Review of nanobody substitutions against an SLH domain-containing protein

The target was an SLH domain-containing protein from Firmicutes bacterium CAG:137.

Target sequence: MTGTTFCPDEAVTREQAATFLYRYVTEYLGLTPEQSGDLSGYSDSARISAYAREAVAWAVSESFLEGYGDGTLRPRANLTRAQMAKFLTILAQDF

Starting nanobody, numbered sequentially rather than by an antibody scheme: DVQLVESGGGLVQPGGSLRLSCAASESIASIKRLAWYRQGPGEQRELVAVISIEGNPMYADSVKGRFTISRDNAKNMVYLLMSNLRPEDTAVYYCNRIRYTPWGQGTQVTVSS

Co-folded model of the target and the binder:
């Protein structure tokens, strides 16, 4: 890390954003979330990368990451501009 | 501006339990994160437990498994159930919103044999 945790010039997937926020909370703030989200209802939950599964489940439980109307999470899709704005707001105001 | 008033502290023996209460002057239903902090003698105030608007708790390692935070939006209350208390838990406990500067008076918890 070159003094920033996040490179603004790179695309960020939904699971990567969840992982960054989770590590911020658990590693930087020293807090352990006690609850996790149920991923069994999403048809593409198997596509979540192994490194990101815990973070994605937590993010779903907090409504930081929401599923789509077709029953998918789309964990490897890049964040939309609206989703990026929500992510940045969470970092700036929620913690 | 939401005012938060802490209560329920007291003197308790090691291994004992206490439940702290935090009464809000206005609705807490839209407040995204509510927390308990504590400040021991000669120490800086530290974050102990957080509960999100979704009802999901998070705990500092020092209290995990012993403390339970909860929120009751209908009653505008936040609670901290403390069990298996240790002398190191002795502190003034504060309830507040995350990143909010005005603090209440807190409630003293003293764990002593």
């Amino acid at each position: 890390m070159t003094g920033t945790t996040f490179c603004p010039d790179e695309a960020v997937t939904r699971e990567q954003a969840a992982t960054f926020l989770y590590r911020y909370v658990t590693e930087y703030l020293g807090l352990t979330p006690e609850q996790s989200g149920d991923l069994s209802g999403y048809s593409d939950s198997a596509r979540i990368s192994a490194y990101a599964r815990e973070a994605v489940a937590w993010a779903v439980s907090e409504s930081f990451l929401e599923g789509y109307g077709d029953g998918t999470l789309r964990p490897r899709a890049n964040l939309t501009r609206a989703q990026m704005a929500k992510f940045l707001t969470i970092l700036a105001q929620d913690f | 501006d939401v005012q938060l008033v802490e209560s329920g502290g007291g003197l308790v023996q090691p291994g004992g339990s206490l439940r702290l209460s935090c009464a809000a002057s206005e609705s807490i239903a839209s407040i995204k994160r509510l927390a308990w902090y504590r400040q021991g003698p000669g120490e800086q105030r530290e974050l102990v437990a957080v509960i999100s608007i979704e009802g999901n708790p998070m705990y500092a390692d020092s209290v995990k498994g012993r403390f339970t935070i909860s929120r009751d939006n209908a009653k505008n209350m936040v609670y901290l159930l403390m069990s298996n208390l240790r002398p190191e838990d002795t502190a003034v406990y504060y309830c507040n919103r995350i990143r909010y500067t005005p603090w209440g008076q807190g409630t003293q918890v003293t764990v002593s044999s």

All structures and binding changes were predicted by computation, and none was confirmed by measurement.

Mutant 1. Y59L replaced a CDR2 tyrosine that made a backbone hydrogen bond with target T32 and lay against target E34. Carrying Y59L, the binder was predicted to bind better than the starting design, and it became the incumbent. Leucine kept both contacts, and binder R99 gained one with target Q93. The ring seemed dispensable, although the local contacts did not explain the gain.

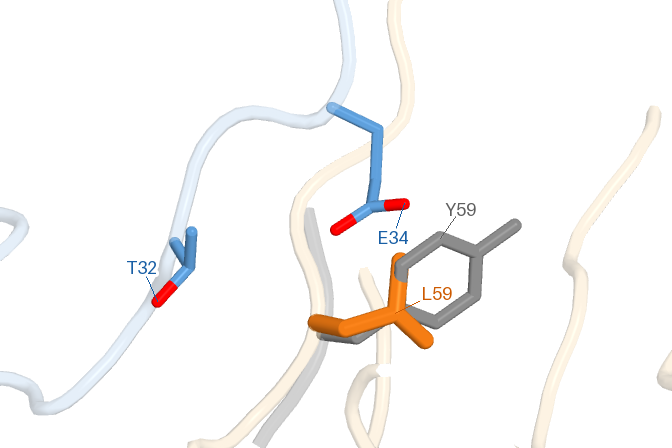
Y59L beside target T32 and E34, with the old side chain gray, the new one orange and target residues blue. Each close-up shows one of several predicted models, with close polar atoms joined by dashes; some don't hold up in repeat predictions, and the text doesn't count them.

Mutant 2. P57D changed a CDR2 proline that paired with the backbone of target E34 and rested against E34 and Q35. The substitution was computed to reduce affinity and was dropped. Aspartate kept the E34 contacts but lost Q35, while binder S52 and E54 lost contacts with target E62. A short acidic side chain may have been unwelcome beside a glutamate.

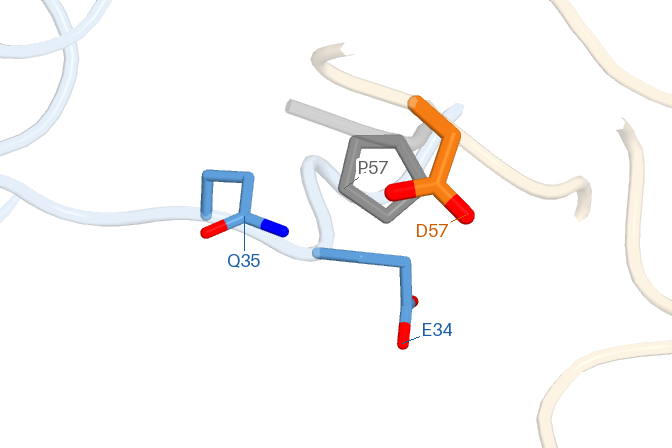
P57D with target E34 and Q35.

Mutant 3. S52R replaced a CDR2 serine that hydrogen-bonded to target E62. It severely impaired predicted binding, and the incumbent stood. The complex could not be modelled reliably, so there were no contacts to read. Arginine might have complemented the acid in charge but was possibly too large for the space.

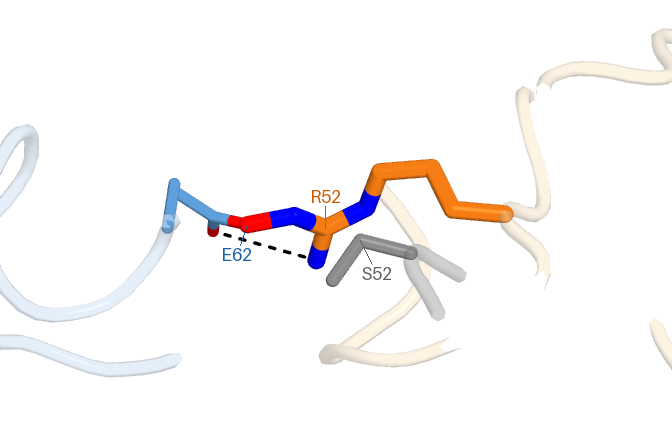
S52R with target E62.

Mutant 4. N56L removed a CDR2 amide that hydrogen-bonded to target S61 and E62, including the S61 backbone. Predicted affinity turned out lower, so asparagine stayed. Leucine touched target Q35, S61 and E62 without those bonds, and binder E54 lost its contacts with target E62 and S63. Nonpolar contact apparently could not replace the amide's bonding.

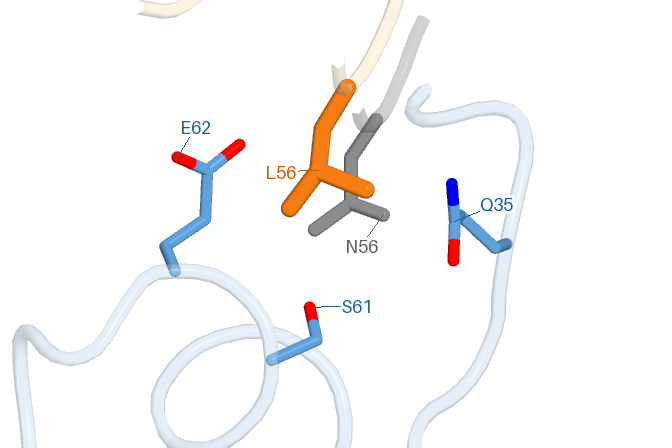
N56L with target Q35, S61 and E62.

Mutant 5. L59T exchanged the leucine that paired with the backbone of target T32 and leaned on target E34. Under L59T, the modelled interface became neither clearly stronger nor weaker, and leucine was retained. Threonine kept the backbone bond and hydrogen-bonded to E34, while binder framework residue D61 met target G30. A polar contact seemed a fair trade for the lost packing.

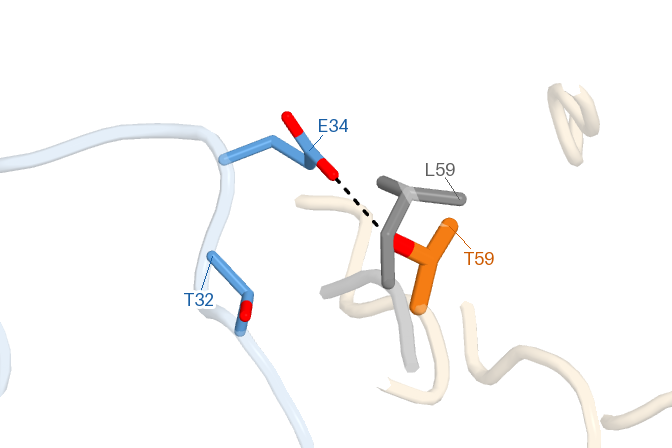
L59T with target T32 and E34.

Mutant 6. L59W put tryptophan in place of the same leucine next to target T32 and E34. This mutant's predicted affinity was lower than the incumbent's, and it was set aside. The backbone bond survived, but packing against E34 disappeared, as did contacts from binder S52 and E54 to target E62 and from binder P57 to target Q35. The large ring may have shifted CDR2.

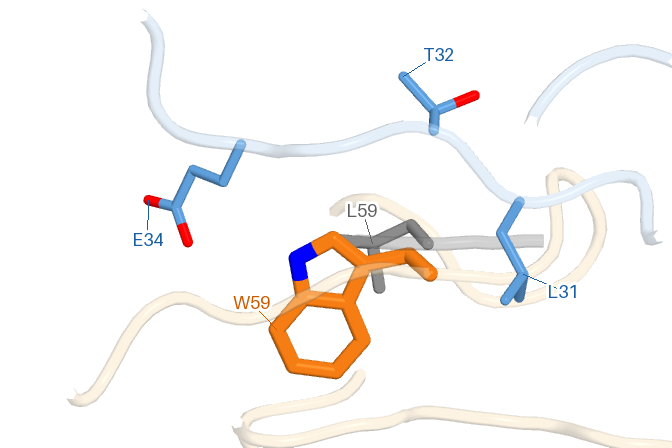
L59W with target L31, T32 and E34.

Mutant 7. N56Y replaced the asparagine bonded to target S61 and E62. Carrying it, the binder was predicted to bind less well than the incumbent, which stayed. Tyrosine touched only target Q35, binder S52 lost its bond to target E62, and binder E54 sat close to that like charge. Loss of the amide's hydrogen bonds was again a likely cause.

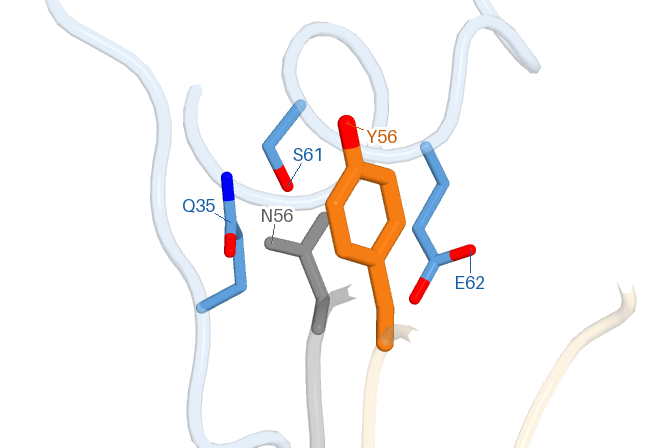
N56Y with target Q35, S61 and E62.

Mutant 8. K32Y changed a CDR1 lysine that only grazed target D94 in the incumbent. It was an affinity-reducing substitution in the prediction and was not kept. Tyrosine was just as marginal at D94, and binder M58 lost contact with target T32. The contacts explained little, though an aromatic ring may have suited this acidic spot poorly.

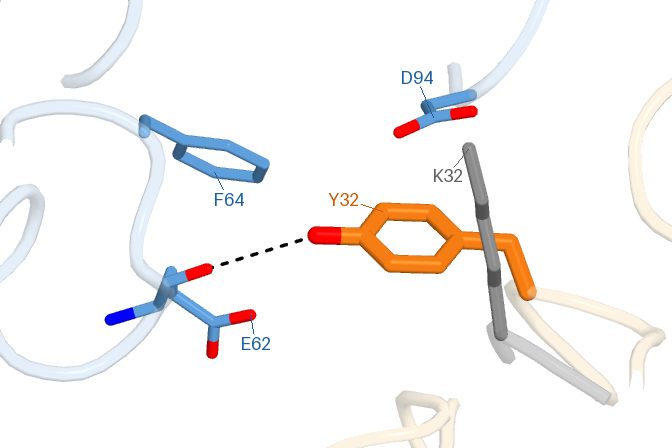
K32Y with target E62, F64 and D94.

Mutant 9. K32S/P57E altered both the lysine near target D94 and the proline against target E34 and Q35. The pair did not appreciably move predicted binding, and neither was carried forward. Binder S32 hydrogen-bonded to D94, while binder E57 kept the E34 contacts and bonded to Q35 through its backbone. CDR3 gained contacts with target L91 and D94, but binder M58 lost target T32. The substitutions could have been individually neutral or have offset each other.

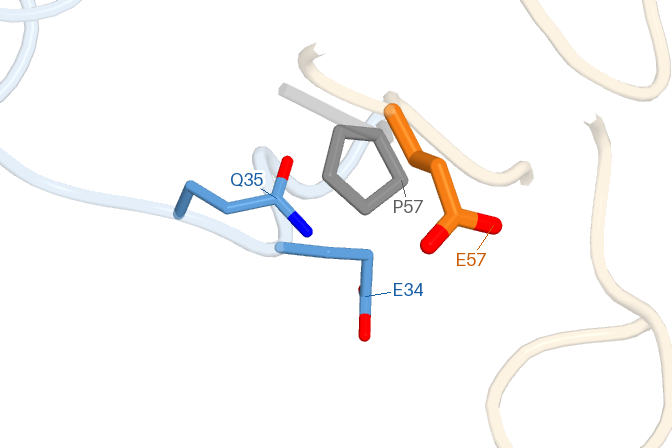
P57E with target E34 and Q35.

Mutant 10. S52T added a methyl group to the serine bonded to target E62. Computed affinity turned out lower, and serine remained. Threonine kept that bond and also pressed against E62, but binder E54 lost its bond to target S63 and binder M58 lost target T32. Even modest extra bulk may have displaced neighboring residues.

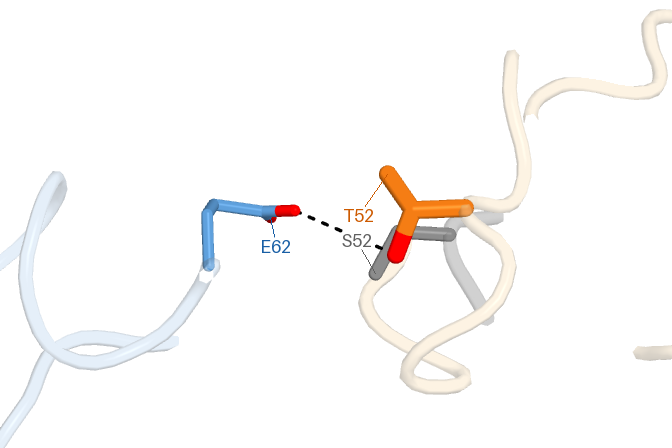
S52T with target E62.

Mutant 11. P57S replaced the proline resting on target E34 and Q35. Under P57S, the predicted interface became stronger, and this mutant took over as incumbent, with Y59L retained. Serine preserved the backbone pairing with E34, hydrogen-bonded to both residues through its side chain and added a backbone bond to Q35. These bonds probably outweighed the contacts that binder S52 and E54 lost at target E62 and S63, and the new proximity of the E54 and E62 charges.

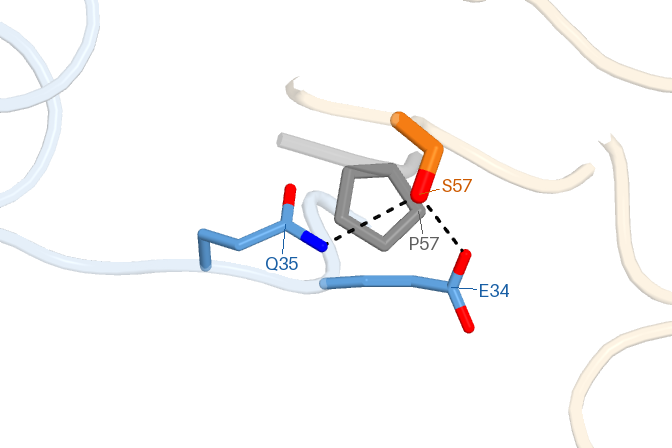
P57S with target E34 and Q35.

Mutant 12. S57P/M58L restored proline in place of the serine bonded to target E34 and Q35, and changed the CDR2 methionine nestled against target L31, P33, W58 and F95. The mutant's computed affinity fell below the incumbent's, and it was dropped. Proline gave up serine's extra bonds, while leucine lost target W58 and gained V25, and several binder contacts with target E62 returned. Given mutant 11, the reversion was a plausible cause, leaving the effect of M58L unresolved.

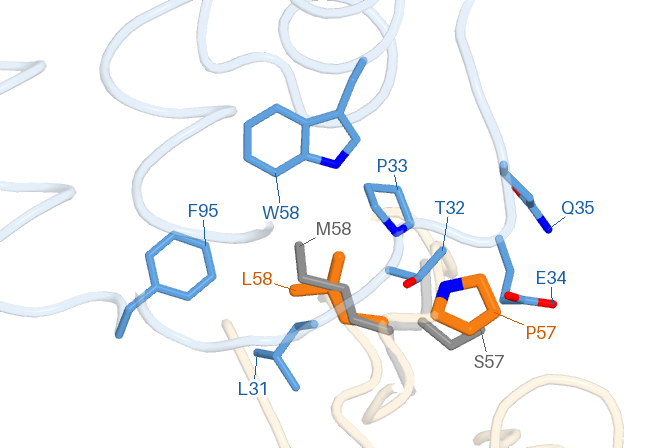
S57P/M58L with target L31, T32, P33, E34, Q35, W58 and F95.

Mutant 13. L59R replaced the leucine contacting target T32 and E34. Carrying L59R, the binder was impaired in predicted binding, so the incumbent held. Arginine kept both contacts and added a salt bridge to E34, which left the loss unexplained by contacts alone. Desolvating and ordering a long charged side chain may have cost more than the bridge returned.

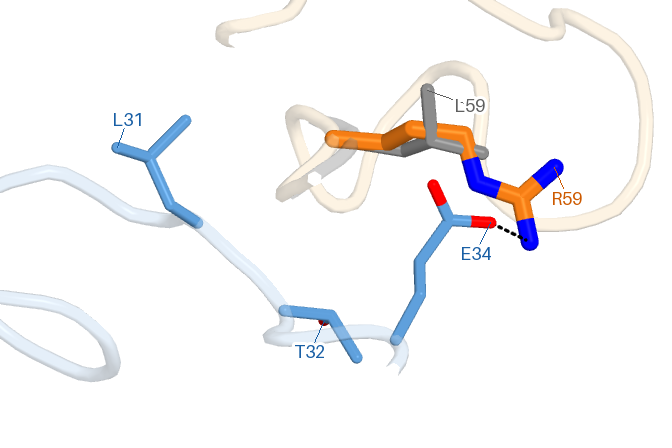
L59R with target L31, T32 and E34.

Mutant 14. S52P/I98T changed a serine by then only brushing target E62 and a CDR3 isoleucine lying against target D94 and F95. The pair was predicted to reduce affinity greatly and was rejected. No trustworthy bound arrangement emerged. Proline might have distorted CDR2, or threonine might have weakened hydrophobic packing, but the two could not be separated.

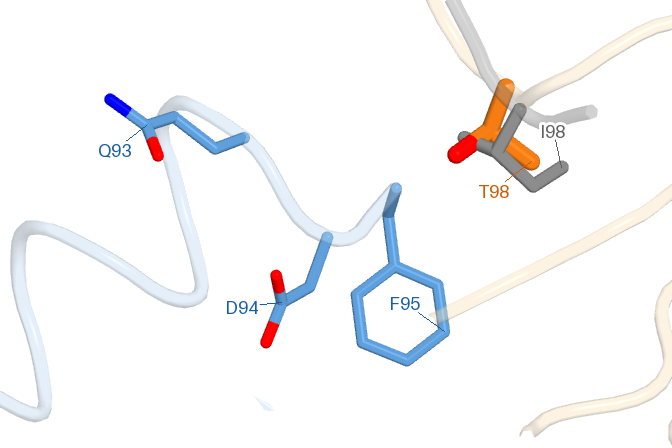
I98T with target Q93, D94 and F95.

Mutant 15. S57Y replaced the serine hydrogen-bonded to target E34 and Q35. It sharply impaired modelled binding, and serine was kept. Tyrosine retained the backbone bonds and lay against E34, but both side-chain hydrogen bonds vanished. Its hydroxyl presumably sat too far from the backbone to do the same work.

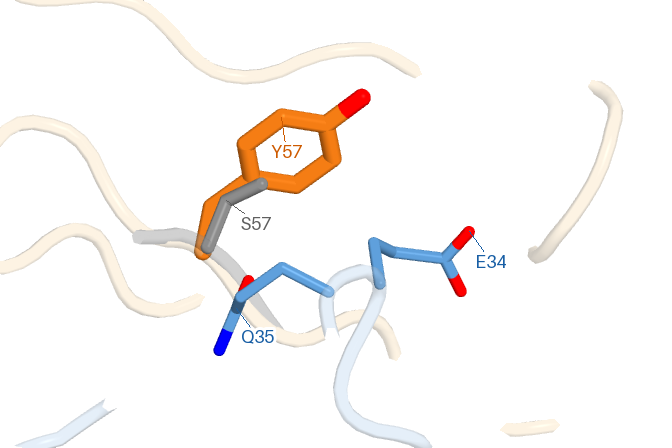
S57Y with target E34 and Q35.

Mutant 16. N56D put an acid in place of the amide that touched target Q35 and E62 and bonded to the backbone of target S61. Predicted affinity came out lower, and the substitution was discarded. Aspartate made hydrogen bonds to S61 and the E62 backbone but placed a negative charge near E62. With size nearly unchanged, repulsion and loss of the amide donor were the likely costs.

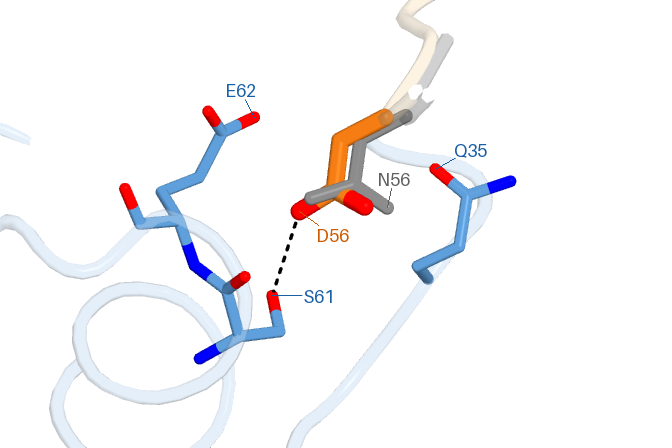
N56D with target Q35, S61 and E62.

Mutant 17. L59Y put the original tyrosine back where leucine contacted target T32 and E34. Under L59Y, the computed interface became weaker, and leucine stayed. Tyrosine made the same contacts, but hydrogen bonds from binder S57 to target E34 and from binder D61 to target G30 were lost. This agreed with mutant 1 and suggested that the ring disturbed its neighbors.

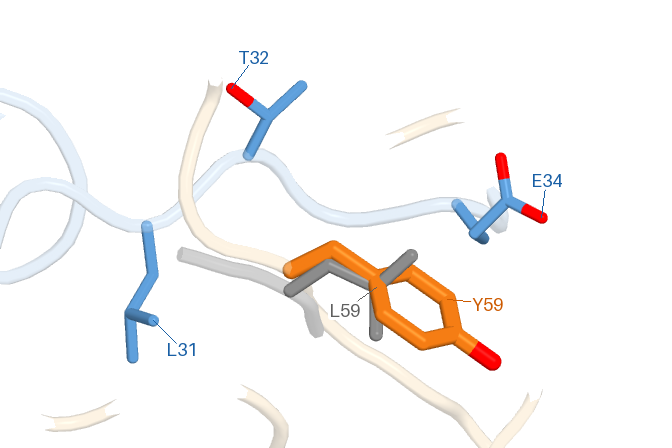
L59Y with target L31, T32 and E34.

Mutant 18. V50P/M58L changed a CDR2 valine that scarcely reached target L31 and the methionine against target L31, P33, W58 and F95. This mutant's predicted affinity was higher than the incumbent's, and both substitutions were kept. Binder P50 packed against target L31 and F95, and binder L58 against target L31, T32, P33 and F95. Binder E54 no longer sat close to target E62, although binder R33 and N56 each lost some packing. The pair may have fitted the hydrophobic patch better, but neither was tested alone.

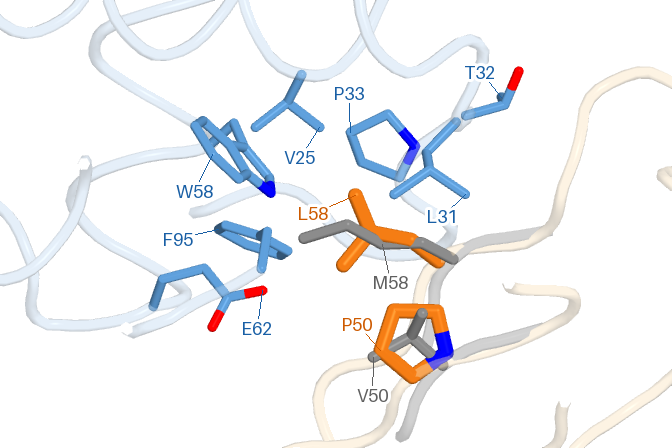
V50P/M58L with target V25, L31, T32, P33, W58, E62 and F95.

The best design overall was mutant 18, carrying V50P/P57S/M58L/Y59L. It was predicted to bind far better than the start, with a confidently modelled interface.

Final sequence: DVQLVESGGGLVQPGGSLRLSCAASESIASIKRLAWYRQGPGEQRELVAPISIEGNSLLADSVKGRFTISRDNAKNMVYLLMSNLRPEDTAVYYCNRIRYTPWGQGTQVTVSS

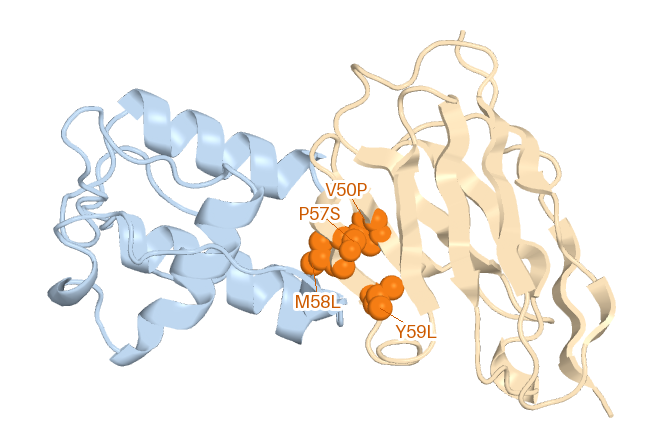
The whole final complex, with the target pale blue, the binder pale orange and the V50P/P57S/M58L/Y59L side chains as orange spheres.

The predictions favored a binder whose CDR2 backbone, at positions 57 and 59, paired with target E34 and T32. Small, polar serine did best at 57, where it also bonded to target E34 and Q35, while leucine or threonine suited 59. Nonpolar P50 and L58 together covered target L31 and F95, with framework L47 also against L31. Binder position 56 favored asparagine, bonded to the backbone of target S61, and position 52 favored staying as small as serine.

Outside CDR2, the final model placed binder K32 and R33 in salt bridges with target D94, and R33 in another with target E62. Binder I98 and R99 lay along target A92 to F95, and binder D61 and K64 met target T32. Of these, only K32 was varied alone, so the case for the others rested mainly on modelled contacts.

The predictions disfavored aromatics at binder positions 32, 56, 57 and 59, aspartate at 56 or 57 beside the target's glutamates, leucine at 56 and added bulk at 52. They also disfavored arginine at 52 and 59, so a nearby target acid was not enough to make a positive charge useful.